Engineer: The target is a bacterial TfoX N-terminal domain-containing protein.

Target sequence: MSFSNSYREHVEERLAIVTPLRTRAMFGGVGIYSGDLFFALIAEDRLYFKVDDTNRGDFQERGMEPFYPYDSPKPMGYWELPPGVLDDPAELKLWVEKALGVAERAKRPRK

Starting minibinder: NEFDESLEDESEDALEDLYDVAKQMFGGFLAKQKAKGKFDKKLFLKAYKESKTIRDVFKKLIKANQ

Modelled complex:
Amino acid sequence: MSFSNSYREHVEERLAIVTPLRTRAMFGGVGIYSGDLFFALIAEDRLYFKVDDTNRGDFQERGMEPFYPYDSPKPMGYWELPPGVLDDPAELKLWVEKALGVAERAKRPRK
Amino acid sequence: NEFDESLEDESEDALEDLYDVAKQMFGGFLAKQKAKGKFDKKLFLKAYKESKTIRDVFKKLIKANQ
Repeated sequence: MSFSNSYREHVEERLAIVTPLRTRAMFGGVGIYSGDLFFALIAEDRLYFKVDDTNRGDFQERGMEPFYPYDSPKPMGYWELPPGVLDDPAELKLWVEKALGVAERAKRPRK
Repeated sequence: NEFDESLEDESEDALEDLYDVAKQMFGGFLAKQKAKGKFDKKLFLKAYKESKTIRDVFKKLIKANQ
């Protein structure tokens, strides 16, 4: 499993328009943060956003599916971003804000 | 190969995210095959800190669960 530097850079440029962005290589892909919120990842030159019950319907309505790493029968809680969303800053911001909400709720509370 | 990539020094919060990703990507296979049980955070974090590559991490997890 891998990613291309050109795809990583493209994604970083687009996401940085709508949110503070930090990325890191991990497990042959790229993990994507805004501040301390891990909300997206790149695997095999596809972009996946973090999903819970609050945003799953948005992905389902667009016919998107969750990430199944290494032919696993169990999907990760990350779903592929619909085509075209990355290229529309106003739409992208809405999808990012929801995924950041998912990431914030998923963080372990201090108490 | 992603298993042979050099590991980066990471904050504790970043290691938590790495554990969550690793658990989802690898946990069912590794835990079931190795230990009757556990791909747990404590073992992963310890192995990560002691290793230079992700391959070394998984070698340690396998050994620890024998």

Analyst: Every structure and binding effect discussed here is computed rather than measured.

Engineer: What happens with binder Glu10 to Asp and Leu18 to Tyr?

Analyst: The starting design has no reliable placement, so the old contacts are unknown. The pair is predicted to be neutral and is dropped. Tyr18 rests against target Arg24 and Met26, while Asp10 finds no lasting partner.

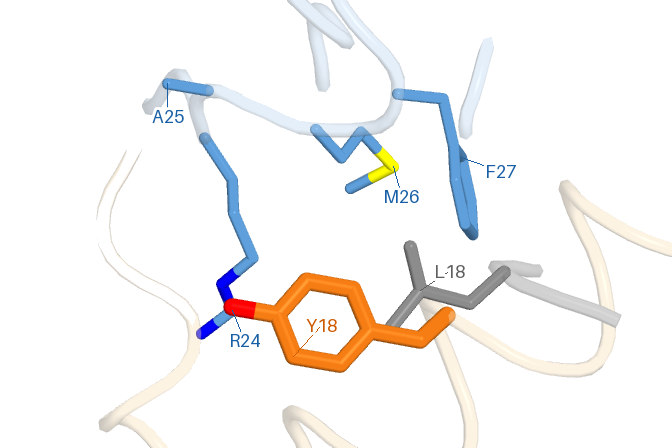
Binder Leu18 to Tyr near target Arg24 and Met26, with the old side chain gray, the new one orange and target residues blue. In every panel, a dashed line is a polar contact in that particular model; the text follows the consensus of the predictions, so the two can differ.

Engineer: And Glu2 to Phe in the binder's opening loop, with Gln24 to Glu in its first helix?

Analyst: Again the old contacts are unknown. Predicted affinity stays about level and the placement remains uncertain, so the starting design stands.

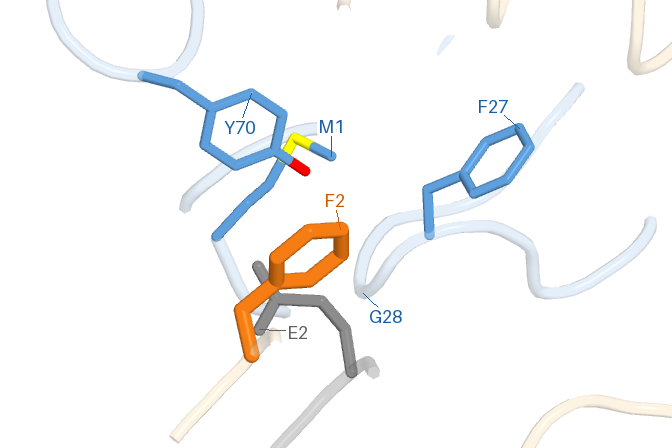
Binder Glu2 to Phe, with target Phe27 and Tyr70.

Engineer: Suppose Gln24 to Glu comes with Lys41 to Arg, in the binder's second helix?

Analyst: Neither old residue has a known partner. This variant performs much like the start in silico, still docks ambiguously, and is set aside.

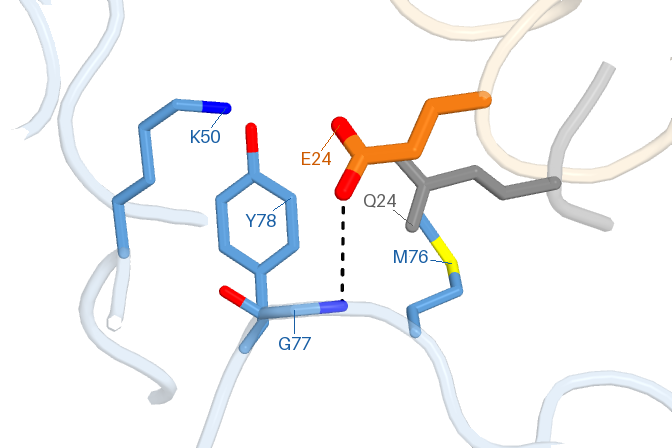
Binder Gln24 to Glu, with target Lys50, Met76 and Gly77.

Engineer: What about Lys41 to Arg with Lys23 to Glu, on the same unplaced binder?

Analyst: That is predicted to strengthen binding and becomes the current lead, now with a defined pose. Neither new residue touches the target consistently, so contacts don't explain the gain.

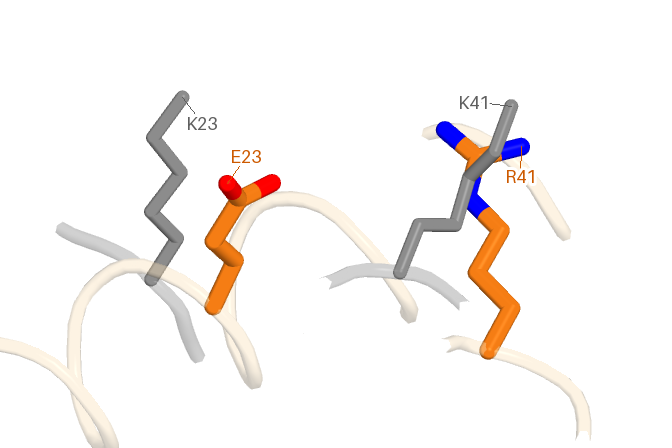
Binder Lys23 to Glu and Lys41 to Arg, with the old binder laid onto the new pose and no target residue close enough to draw.

Engineer: Binder Gly27 grazes target Lys74, and binder Lys32 lies against target Tyr70. How do Gly27 to Glu and Lys32 to Tyr fare?

Analyst: Predicted affinity decreases sharply, and the pose becomes unreliable. Added bulk may crowd this target loop, though either substitution could be responsible. Both are discarded.

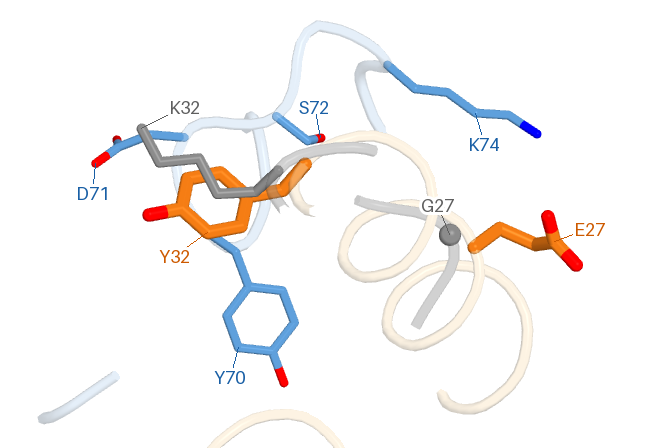
Binder Gly27 to Glu and Lys32 to Tyr, with target Tyr70 and Lys74.

Engineer: Next, Ser6 to Pro and Met25 to Tyr?

Analyst: Binder Ser6 hydrogen-bonds through its backbone to target Arg24, and binder Met25 nestles against target Met1, Phe27 and Met76. The variant underperforms badly in silico and is rejected. No dependable pose remains. Proline restricts the backbone and lacks an amide hydrogen, which might disturb the loop, but its effect isn't isolated.

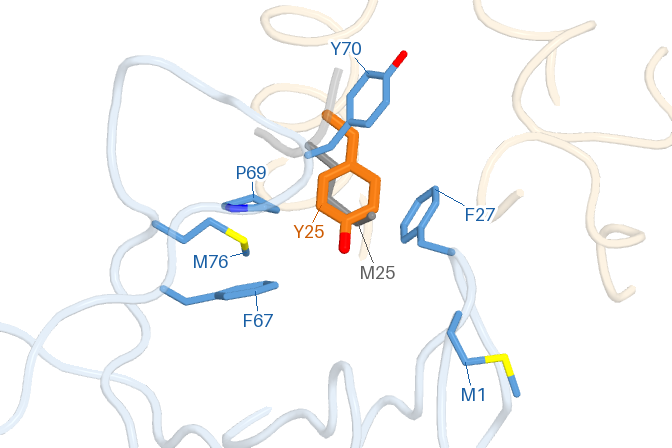
Binder Met25 to Tyr, with target Met1, Phe27, Tyr70 and Met76.

Engineer: Binder Phe29 and Arg55 both lean on target Tyr70. What about Phe29 to Trp with Arg55 to Val?

Analyst: Together they are predicted to be strongly deleterious, so the current lead stays. The binder loses its clear placement, perhaps because enlarging one side chain and shortening the other spoils the fit around that ring.

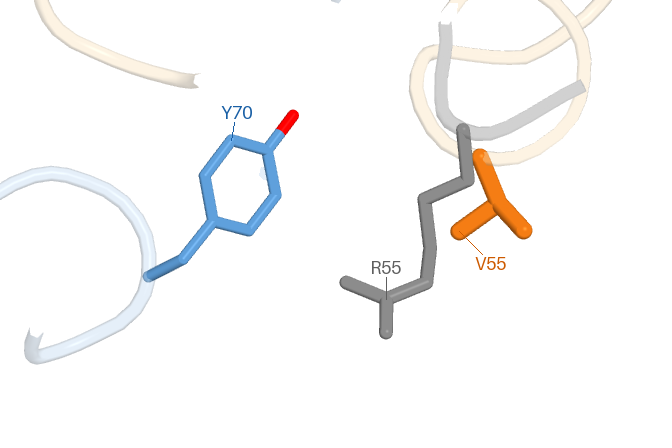
Binder Arg55 to Val near target Tyr70, with the variant laid onto the earlier pose.

Engineer: How about Gly27 to Glu with Gly28 to Ala?

Analyst: The binder's glycines only brush the target, Gly27 at Lys74 and Gly28 at Pro69, Tyr70 and Ser72. Predicted affinity increases, and both substitutions are kept. Glu27 lies against target Lys74, while Ala28 meets target Pro69 and makes a backbone hydrogen bond to target Ser72. Replacing glycines plausibly steadies the helix and fills space. Since Glu27 is accepted here, Tyr32 looks the likelier cause of the earlier loss.

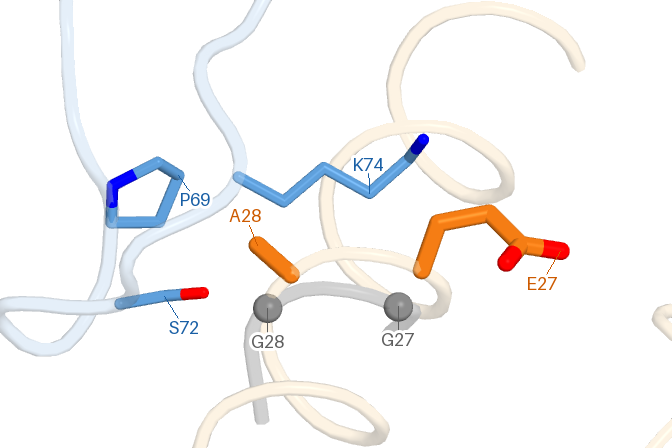
Binder Gly27 to Glu and Gly28 to Ala, with target Pro69, Ser72 and Lys74.

Engineer: And Asp13 to Glu with Met25 to Tyr?

Analyst: Binder Asp13 sits near the like-charged target Asp36, and binder Met25 still touches target Met1, Phe27 and Met76. This variant outperforms the current lead in silico and replaces it. Tyr25 keeps those partners and adds target Phe67, Pro69 and Tyr70, suggesting that a ring fills this hydrophobic patch better. Glu13 remains near target Asp36 but gains packing and a backbone hydrogen bond with target Lys107, so credit may be shared.

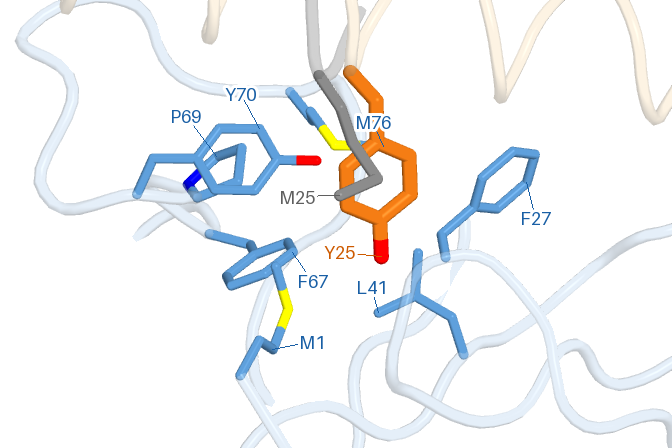
Binder Met25 to Tyr, with target Phe27, Phe67, Pro69 and Tyr70.

Engineer: What of Glu5 to Ala, Val21 to Leu, Ala28 to Thr and Ala31 to Ser together?

Analyst: Binder Glu5 forms a salt bridge with target Arg24 and a backbone hydrogen bond with target Ala25. Val21 touches the target's Phe27, Phe38 and Tyr78, Ala28 its Pro69 and Ser72, and Ala31 its Pro73. The set is predicted to weaken binding greatly and is dropped. With the pose uncertain, lost charge pairing and crowding are both possible explanations.

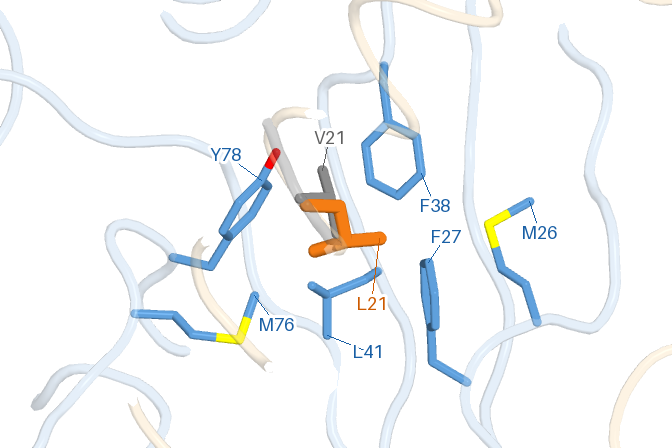
Binder Val21 to Leu near target Phe27, Phe38 and Tyr78, with the variant laid onto the earlier pose.

Engineer: Binder Glu2 touches target Gly28, and binder Ser6 has its backbone bond to target Arg24. Do Glu2 to Gln and Ser6 to Pro change things?

Analyst: Predicted affinity decreases, so neither is kept. The pose shifts: Gln2 hydrogen-bonds to target Phe27 and Tyr70, but Pro6 has no stable partner, and binder Asp4 loses its hold on target Met26, Phe27 and Gly28. Both variants with Pro6 have lost ground, hinting that proline suits this loop poorly.

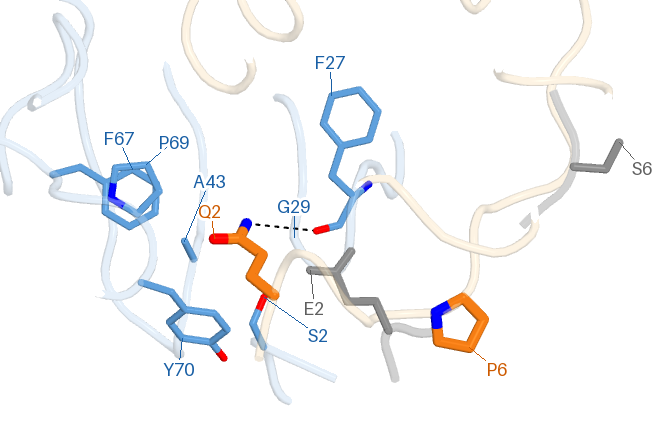
Binder Glu2 to Gln and Ser6 to Pro near target Phe27 and Tyr70, with the old binder laid onto the new pose.

Engineer: And Glu2 to Thr with Lys32 to Met?

Analyst: Binder Glu2 touches target Gly28, and binder Lys32 now rests on target Ser72. A large drop in affinity is predicted, leaving the current lead in place. Thr2 makes no lasting contact, and Met32 touches target Tyr70 and Ser72. Elsewhere, binder Phe44 leaves target Phe27 and binder Glu10 nears the like-charged target Asp36, which may outweigh the added packing.

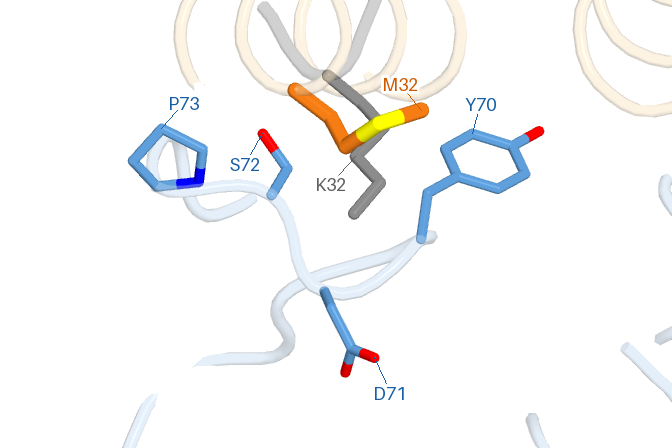
Binder Lys32 to Met, with target Tyr70 and Ser72.

Engineer: Binder Glu10 forms salt bridges with target Arg22 and Arg24, and binder Ser11 hydrogen-bonds to target Asp36. What about Glu10 to Trp and Ser11 to His?

Analyst: The pair is predicted to be highly deleterious and is discarded. Trp10 lies against target Arg24 and Met26, while His11 only skims target Arg22. Aromatic packing apparently cannot replace the lost charge pairing and hydrogen bond.

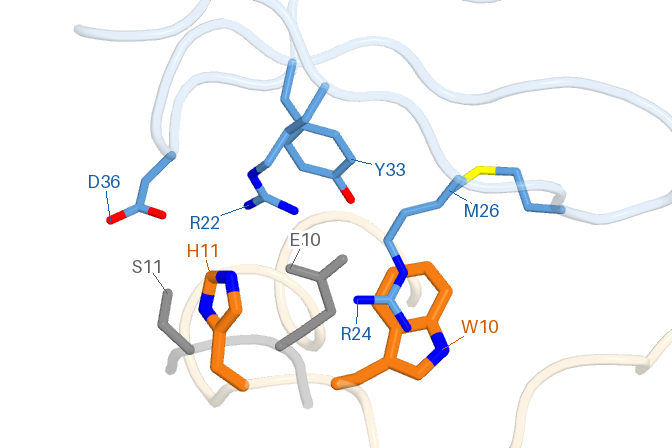
Binder Glu10 to Trp and Ser11 to His, with target Arg22, Arg24 and Asp36.

Engineer: Then Asp9 to Arg, Glu13 to Leu, Ala22 to Leu and Ala31 to Glu?

Analyst: Binder Asp9 forms a salt bridge with target Arg24. Glu13 contacts the target's Asp36 and Lys107, Ala22 its Phe27, and Ala31 its Pro73. In silico this variant underperforms by a wide margin and is rejected. Arg9 loses the bridge, while the other new residues keep similar partners. Placing positive charge near target arginines may outweigh removing the repulsion at position 13, though no substitution is isolated.

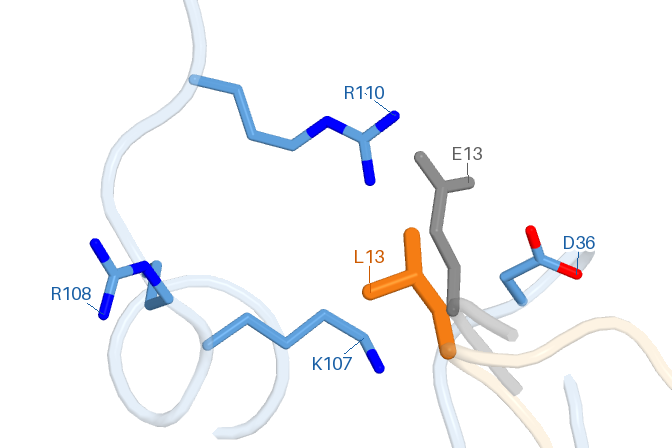
Binder Glu13 to Leu, with target Asp36 and Lys107.

Engineer: How does Asp17 to Ala do with Gln24 to Glu?

Analyst: Binder Asp17 has a salt bridge to target Lys107, and both touches target Phe38 and hydrogen-bonds to its backbone. Binder Gln24 touches target Met76 and hydrogen-bonds to the backbone of target Gly77. The pair is predicted to be beneficial and joins the current lead. Ala17 just brushes target Asp36 and Phe38, while Glu24 retains glutamine's contacts. New salt bridges link binder Glu13 to target Arg110 and binder Asp20 to target Arg108, the latter replacing one to target Lys50. The smaller residue may let the helix settle differently.

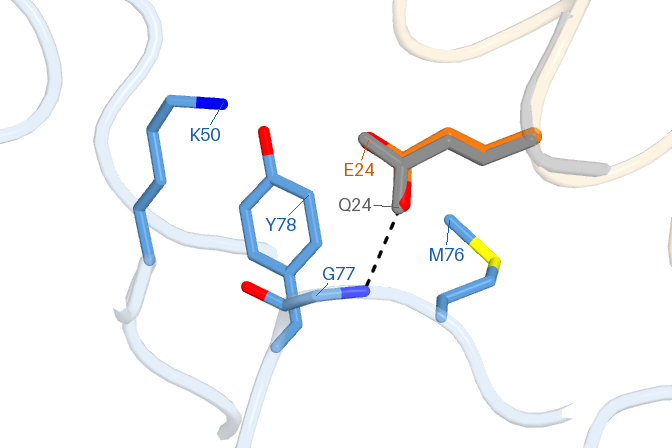
Binder Gln24 to Glu, with target Lys50, Met76 and Gly77.

Engineer: And Glu2 to Asn, Phe3 to Asn, Leu18 to Trp and Ala47 to Leu?

Analyst: Binder Glu2 touches target Gly28, and Phe3 grazes the target's Ala25 and Phe27. Leu18 rests on its Met26 and Phe27, while Ala47 has no regular partner. These substitutions are predicted to strengthen binding and are kept. Only Trp18 among them contacts the target consistently, perhaps covering leucine's old partners more fully. Binder Tyr48 also gains a hydrogen bond to target Phe27's backbone. No single substitution can take the credit.

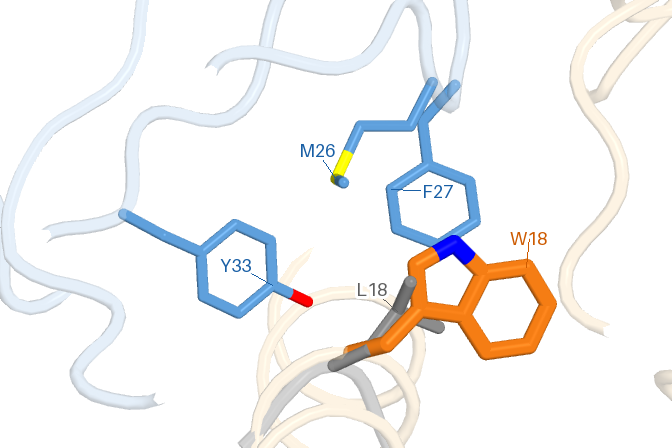
Binder Leu18 to Trp, with target Met26, Phe27 and Tyr33.

Engineer: Which design is best overall?

Analyst: That last variant, which far outperforms the start in silico and has a confidently predicted interface.

Its sequence: NNNDESLEDESEEALEAWYDVAEEYFEAFLAKQKAKGKFDRKLFLKLYKESKTIRDVFKKLIKANQ

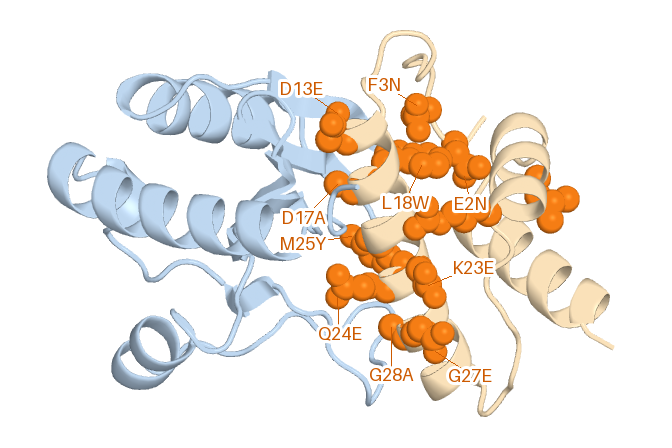
The final complex, with the target pale blue, the binder pale orange and side chains that differ from the start as orange spheres.

Engineer: So what does this target want from a binder?

Analyst: The predictions favor hydrophobic cover around target Phe27, supplied by binder Trp18, Val21, Ala22, Tyr25, Phe44, Tyr48 and Ile54. They also favor aromatics against target Tyr70, from binder Tyr25, Phe29 and Phe58. Small alanines suit binder positions 17, 28 and 31, with binder Glu24 and Glu27 meeting target Met76 and Lys74.

Around that core, the models favor acids facing the target's arginines: binder Glu5 with Arg8, Glu10 with Arg22 and Arg24, and Glu16 with Arg108. Binder Ser6 and Ser11 add hydrogen bonds to target Arg24 and Asp36.

They disfavor variants that remove the binder's loop acids at 5, 9 or 10, put proline at 6, replace Lys32, or alter Phe29 and Arg55 together. Each warning comes from combined substitutions, so individual blame remains an inference.